Student: The target is a type II toxin-antitoxin system PemK/MazF family toxin from a Thorarchaeota archaeon, possibly just one domain.

Target sequence: MKHIQVRIRDIVYFDLGETRGHETNKTRPCLVTAIPSEAPHGKGPAGMVVVLPLTSSQHNFWTEVRVRKKGKMKNDSFVLCHQIRALDSSRAERRIAEIGSREMKRVKQVLRIMLGI

Starting nanobody, numbered sequentially: QVQLQESGGGLVQAGGSLRLSCAASGRTDSIYITGWFRQAPGKEREFVAAINWIADNTYDADSVKGRFAISRDNAKNTVYLQMNSLKPEDTAVYYCAAVRPGGKVDKPSDYDYWGQGTQVTVSS

Modelled complex:
């Protein structure tokens, strides 16, 4: 897959890639939360994105944020704020949606509380 | 520091409806989750529904899905439980509870503040 451009608030399928034993590689929808090289007034490392995985299953954790079905999403989904991770941007495979500003505000609020900042 | 006051319980015939209210007072800016639990005689307290004020999510127990709806009124610091299509097995004391974040919304042990409870009795 060629390197695709992604933006903050995009929902993008990422190859999470890692296998252990009999596990298969996983491609999952993730919300792009930050792009360090695009920080204002300075730049973080290139080629990195910070993402939050999505799931269609509600697991009753307070750190889940609902996102309504839109774009190419198949279902309403839940952003798993407690599974924040950094990925190489080359793992991005396919952009499927962009979440709304209100949904992103809720995600940021949960992250702030969860991270104690 | 947070006080919770339930209201709206009572006696209702099967198939009927009730709306419970949970009004919060005190340091309400520290509440992130409000939930409803119920306890029938001789049974453990069970999860009914909850709302996350931060993420604006709602959660329902399978036993009430499609029949009960939780909602909120931000201006009044009040959470509502609309109960429709009531059955005799819904008879219980209903408790409102609130918590700062920690763990799962369906666990009574994760809640810090509790109301006194309101009786709901569903007759056949």
């Amino acid at each position: 897959m060629k390197h695709i451009q992604v933006r903050i608030r995009d929902i993008v399928y990422f190859d999470l890639g890692e296998t252990r034993g009999h596990e298969t590689n996983k491609t999952r929808p993730c919300l792009v939360t930050a792009i360090p090289s695009e920080a204002p007034h300075g730049k973080g490392p290139a080629g990195m994105v910070v993402v939050l995985p999505l799931t269609s299953s509600q697991h009753n954790f307070w750190t889940e944020v609902r996102v309504r079905k839109k774009g190419k999403m198949k279902n309403d989904s839940f952003v798993l704020c407690h599974q924040i991770r950094a990925l190489d941007s080359s793992r991005a495979e396919r952009r499927i949606a962009e979440i709304g500003s209100r949904e992103m505000k809720r995600v940021k609020q949960v992250l702030r509380i969860m991270l104690g900042i | 520091q947070v006080q919770l006051q339930e209201s709206g319980g009572g006696l209702v015939q099967a198939g009927g409806s009730l709306r419970l209210s949970c009004a919060a007072s005190g340091r309400t800016d520290s509440i992130y989750i409000t939930g409803w639990f119920r306890q029938a005689p001789g049974k453990e307290r069970e999860f009914v529904a909850a709302i996350n004020w931060i993420a604006d999510n709602t959660y329902d127990a399978d036993s009430v899905k499609g029949r009960f709806a939780i909602s909120r009124d931000n201006a009044k610091n009040t959470v509502y439980l609309q109960m429709n299509s009531l059955k005799p097995e819904d008879t219980a004391v209903y408790y409102c509870a609130a918590v700062r974040p920690g763990g799962k919304v369906d666990k009574p042990s994760d809640y810090d503040y509790w109301g006194q409870g309101t009786q709901v009795t569903v007759s056949s």

Tutor: All structures and binding effects here are model predictions, so experiments might show something different.

Student: I'd welcome your opinion on whether N57M/G102N pushes the binder's affinity up or down.

Tutor: Up, by a large predicted margin, so this variant becomes the current lead. In the binder's CDR2, N57 hydrogen-bonds to the backbone of target E64 and R66, whereas M57 lies against target Q58, R66 and F78. A flexible, hydrophobic side chain plausibly suits that partly aromatic patch. Position 102, in CDR3, only grazes target W62 either way, but the changes arrive together and neither can claim the gain alone.

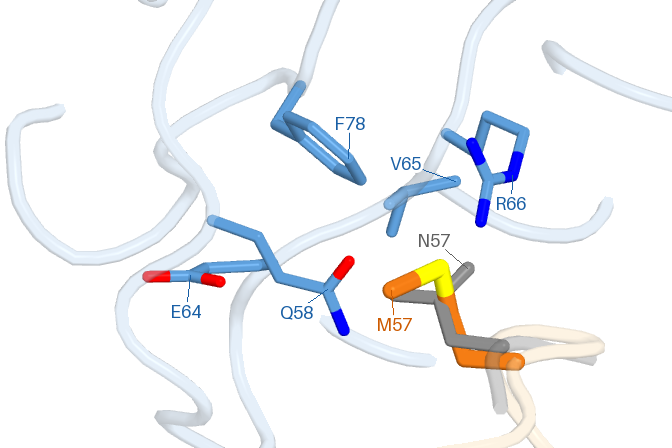
N57M beside target Q58, E64, V65, R66 and F78, with the old side chain gray, the new one orange and target residues blue. In every panel, a dashed line is a polar contact in that particular model; the discussion ignores those that don't recur across predictions.

Student: Say what Y59L/K104I does to the interaction with the target.

Tutor: It loosens the predicted interaction greatly. In the current lead, Y59 of CDR2 rests on target N60, and K104 of CDR3 on target F61. The variant has no reliable pose, so I can only suggest that these shorter aliphatic side chains fit that loop poorly.

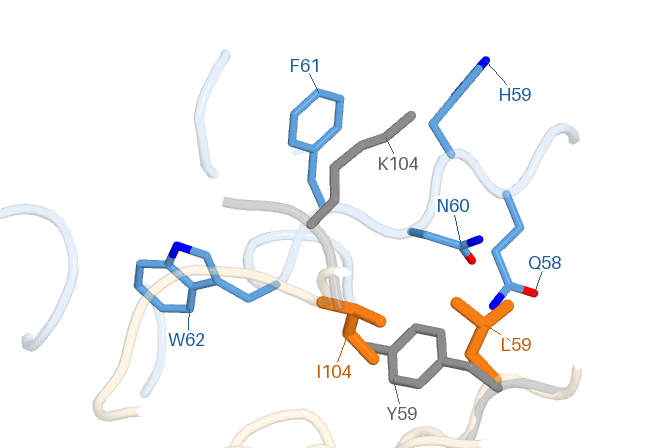
Y59L/K104I laid onto the earlier design's pose, near target Q58 through W62.

Student: Is I54V/P101A an upgrade?

Tutor: Yes, a predicted upgrade, and both changes carry forward. In CDR2, V54 keeps isoleucine's contacts with Q109, V110 and I113 on the target's helix, so the smaller hydrophobic side chain seems sufficient. In CDR3, A101 retains proline's contact with target W62 but no longer reaches I113. Binder V105 gains packing on target N60 while M57 leaves target Q58, though none of this clearly explains the gain.

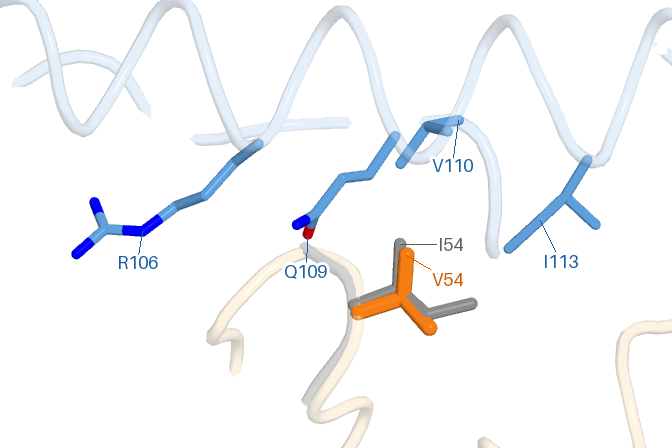
I54V with target R106, Q109, V110 and I113.

Student: Compare Y32E/V54E/D106E with the current lead: which binds more tightly?

Tutor: The current lead is predicted to, by far. Its Y32, in CDR1, touches target I113, V54 sits on the same helix, and D106, in CDR3, hydrogen-bonds to target N60. No dependable pose emerges for the variant. Placing charges against a largely hydrophobic helix patch is a likely cost, although lengthening the side chain at binder position 106 could also contribute.

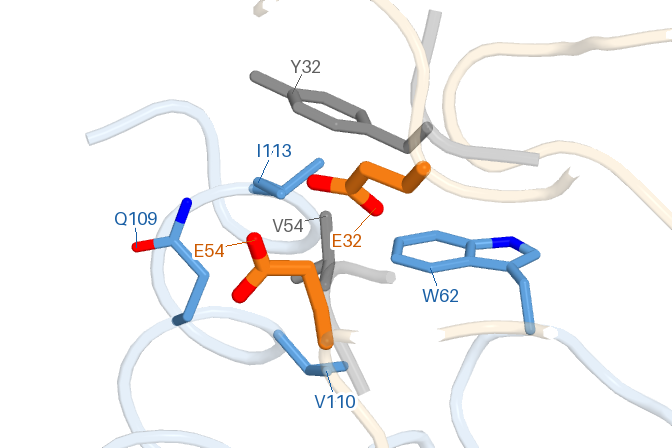
V54E and Y32E near target W62, Q109, V110 and I113.

Student: Would the binder bind better or worse after W53F/D56E/D110N?

Tutor: Better, as modelled, making this the current lead. In CDR2, E56 preserves aspartate's packing and salt bridge with target R106, with a longer reach. Binder positions 53 and 110 have no persistent target contact before or after. Elsewhere, M57 picks up target V65, while K104 loses a backbone hydrogen bond to target H59 and V105 loses its packing on target N60. The source of the improvement remains unclear.

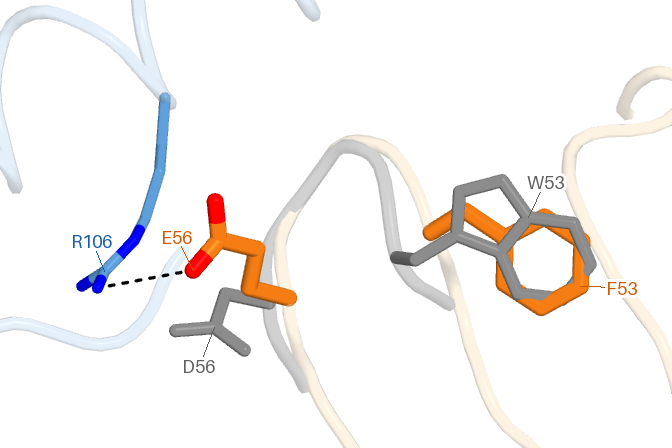
D56E and W53F, shown with target R106.

Student: Does M57N/K104Y push affinity up or down?

Tutor: Down, in the prediction. Restoring asparagine trades M57's packing on target V65 and F78 for a hydrogen bond to the backbone of target E64. Y104 keeps lysine's contact with target F61 but touches H59 instead of N60. This agrees with the first variant in suggesting that binder position 57 prefers hydrophobic packing, though the tyrosine may share the blame.

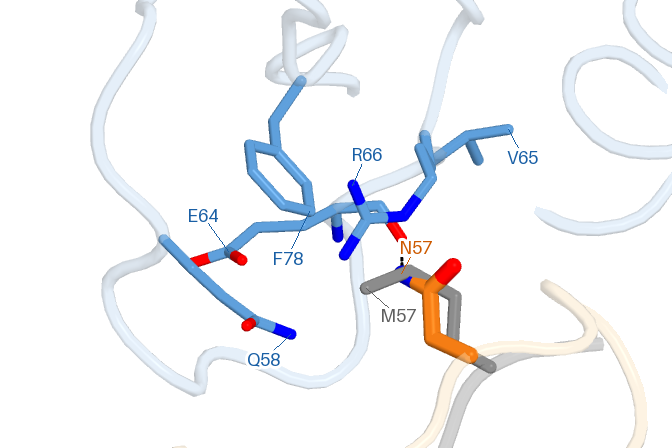
M57N among target Q58, E64, V65, R66 and F78.

Student: What does I33V/Y59V/G103Y do to the interaction?

Tutor: It is expected to loosen it substantially. Binder G103, in CDR3, makes a backbone-to-backbone hydrogen bond with target W62. Y103 loses that bond and merely brushes target N60, F61 and W62, perhaps because a ring holds the backbones apart. V59 still meets target N60, while V33, in CDR1, gives up isoleucine's faint touch on W62.

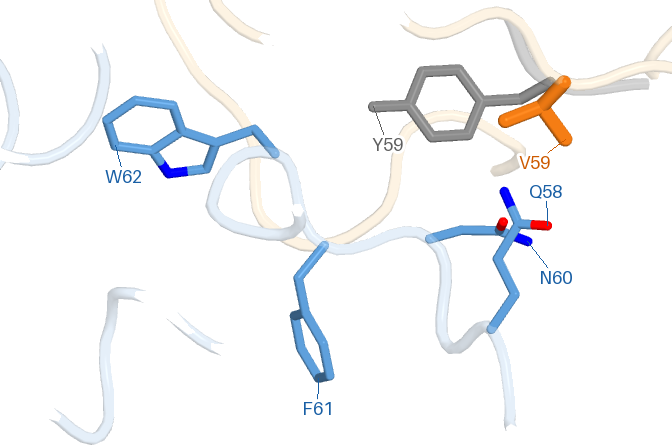
Y59V with target Q58, N60, F61 and W62.

Student: Is Y32L/V54P an upgrade?

Tutor: No, a large predicted downgrade. L32 still contacts target I113, as tyrosine does. P54 also reaches I113, but loses valine's contacts with target Q109 and V110. Proline restricts the backbone and may keep CDR2 from settling along the helix, although the leucine could matter too.

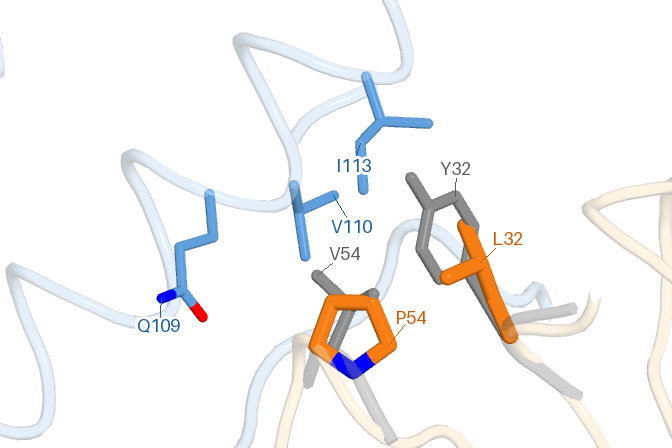
V54P and Y32L beside target Q109, V110 and I113.

Student: Which binds more tightly, Y59F/N102L/K104Y or the current lead?

Tutor: The current lead, by a wide computed margin. F59 keeps tyrosine's contact with target N60 and adds Q58, and L102 skims target W62 as asparagine does. Y104 holds target F61 but drops lysine's contact with N60. That loss, or removing Y59's hydroxyl, might hurt, but the contacts hardly account for so large a fall.

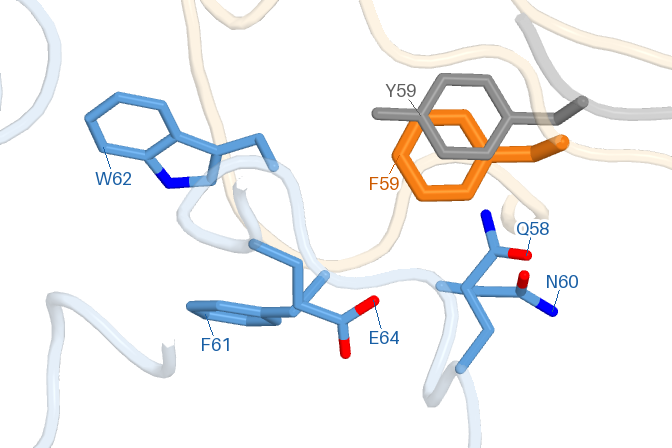
Y59F with target Q58, N60, F61, W62 and E64.

Student: Would binding be better or worse after I33N/G103F?

Tutor: Much worse, the predictions say. N33 stays as marginal to target W62 as isoleucine is. F103 leans on target F61 but loses glycine's backbone bond to W62, and binder K104 leaves target N60. Binder T58 and Y59 gain hydrogen bonds to the target loop, apparently without compensating. Again, a ring at 103 seems to disturb the backbone pairing.

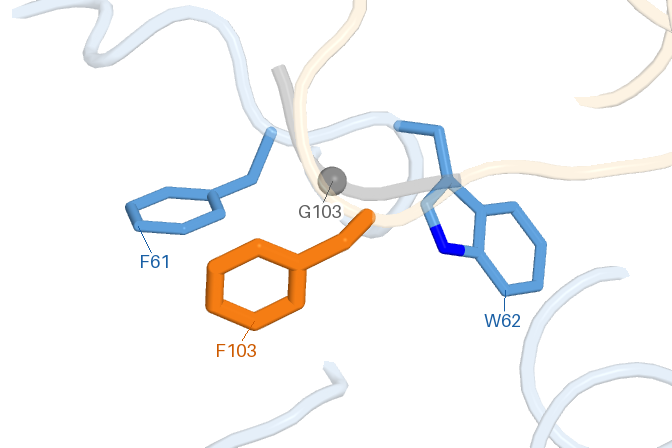
G103F next to target F61 and W62.

Student: What's your opinion of Y32D/G103P/K104P: affinity up or down?

Tutor: Sharply down, as computed, with no trustworthy pose. Proline lacks a backbone NH and restricts the chain's shape, so it plausibly disrupts the stretch where G103 bonds to target W62 and K104 lies along target N60 and F61. Aspartate also puts a charge where Y32 meets the target's hydrophobic I113.

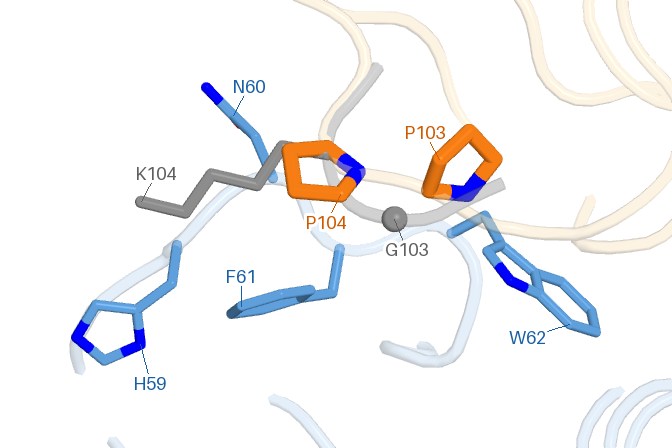
G103P and K104P laid onto the earlier design's pose, near target H59 through W62.

Student: Say what Y32K/A101T/G103S does to the interaction.

Tutor: It loosens the modelled interaction. S103 preserves glycine's backbone bond to target W62, T101 contacts W62 as alanine does, and binder N102 even adds a backbone bond there. K32, however, only grazes target I113, where tyrosine sits snugly. That lost hydrophobic contact is a reasonable suspect, though it isn't isolated.

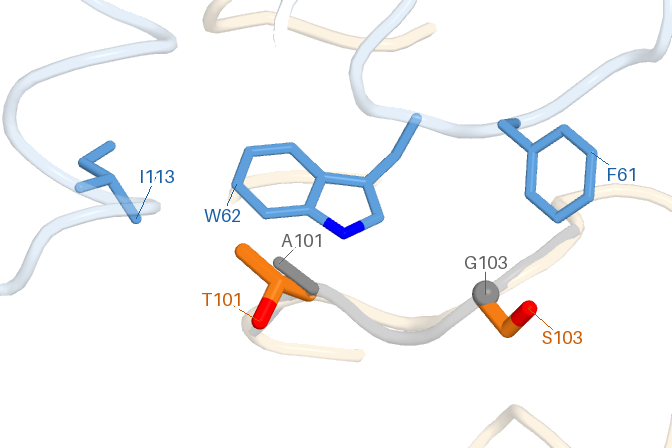
G103S and A101T with target F61, W62 and I113.

Student: Is N102F/V105Q an upgrade?

Tutor: No, the predictions make it a major downgrade. F102 stays at the fringe of target W62, like asparagine. Q105, in CDR3, retains valine's backbone bond with target N60 and its packing on W62, but neighbouring binder D106 loses its hydrogen bond to N60. Polar glutamine may suit the tryptophan less well, yet such modest contact differences leave the size of the drop unexplained.

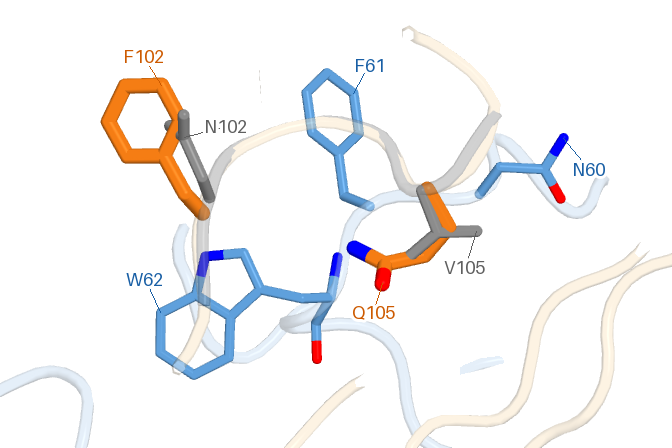
V105Q and N102F near target N60, F61 and W62.

Student: Compare I33V/G103V with the current lead: which binds more tightly?

Tutor: The current lead is expected to. V33 again loses the light touch on target W62. V103 keeps the backbone bond to W62 and adds contact with target F61, while binder K104 slips off target N60. Variants with serine or valine at 103 keep that bond and fall less than those with rings, which suggests that room is limited, though their companion changes differ.

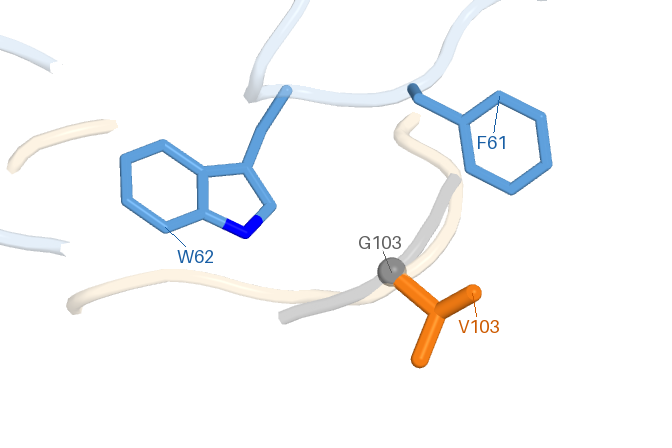
G103V beside target F61 and W62.

Student: Would the binder do better or worse with V54T/G103K/V105R?

Tutor: Far worse, apparently, and no convincing pose is predicted. Threonine brings a hydroxyl to V54's site on target Q109, V110 and I113. Long, charged side chains replace G103 and V105, whose backbones pair with target W62 and N60. Any of these could spoil the fit.

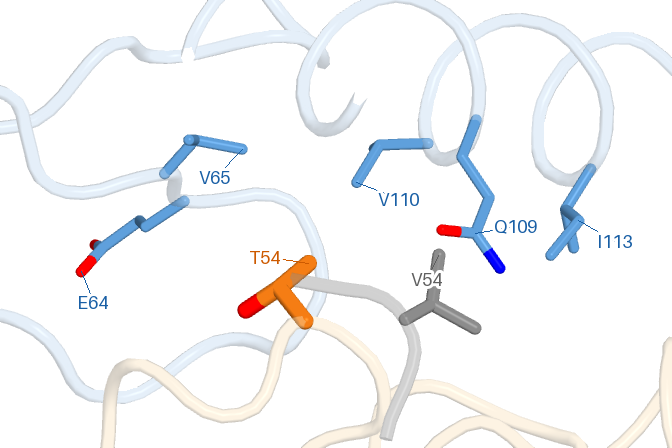
V54T with target E64, V65, Q109, V110 and I113.

Student: Does K104N/D106L push affinity up or down?

Tutor: Neither direction, it seems from the prediction, so the current lead stays. N104 keeps lysine's contacts with target N60 and F61 and adds a hydrogen bond to the backbone of H59. L106 replaces aspartate's hydrogen bond to target N60 with packing. Neither original charge looks essential, although a gain and a loss could be cancelling.

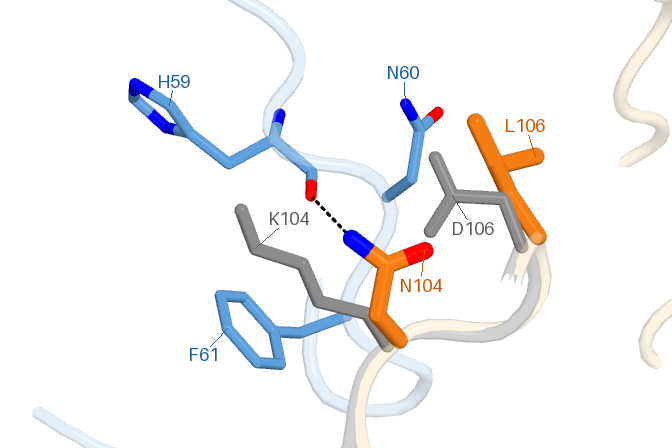
K104N and D106L with target H59, N60 and F61.

Student: Which design is best overall?

Tutor: The one carrying W53F/I54V/D56E/N57M/P101A/G102N/D110N. It has a confidently modelled interface and is predicted to bind far better than the start.

Its sequence: QVQLQESGGGLVQAGGSLRLSCAASGRTDSIYITGWFRQAPGKEREFVAAINFVAEMTYDADSVKGRFAISRDNAKNTVYLQMNSLKPEDTAVYYCAAVRANGKVDKPSNYDYWGQGTQVTVSS

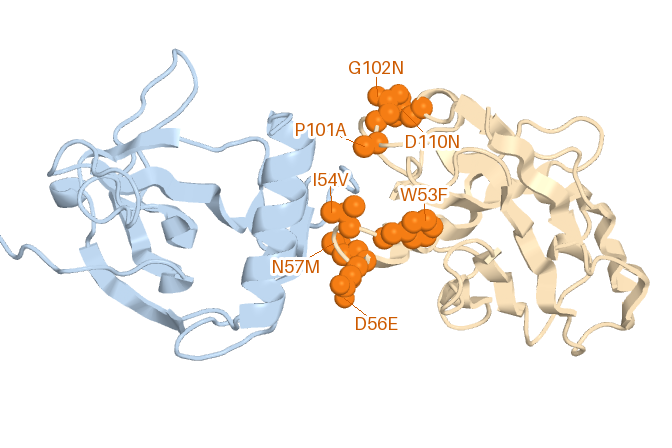
The final complex, with the target pale blue, the binder pale orange and side chains that differ from the start as orange spheres.

Student: What does this target want from a binder?

Tutor: The predictions favor backbone pairing with the target's loop: binder G103 with W62 and V105 with N60, supported by N52's hydrogen bond to the W62 backbone. Glycine looks best at 103, and compact A101 and V105 suit the tryptophan. Binder Y59 is worth keeping against target N60, while 104 and 106 tolerate the asparagine and leucine pair.

On the target's helix, they favor binder Y32 against I113, a small hydrophobic residue at 54 against Q109, V110 and I113, and an acid at 56 facing R106. Methionine at binder position 57 suits target V65 and F78.

They disfavor charges at binder positions 32 and 54, polar residues or proline at 54, bulk or proline at 103, large hydrophobic residues at 102 and long polar ones at 105. Since every variant combines changes, each of these preferences is an inference.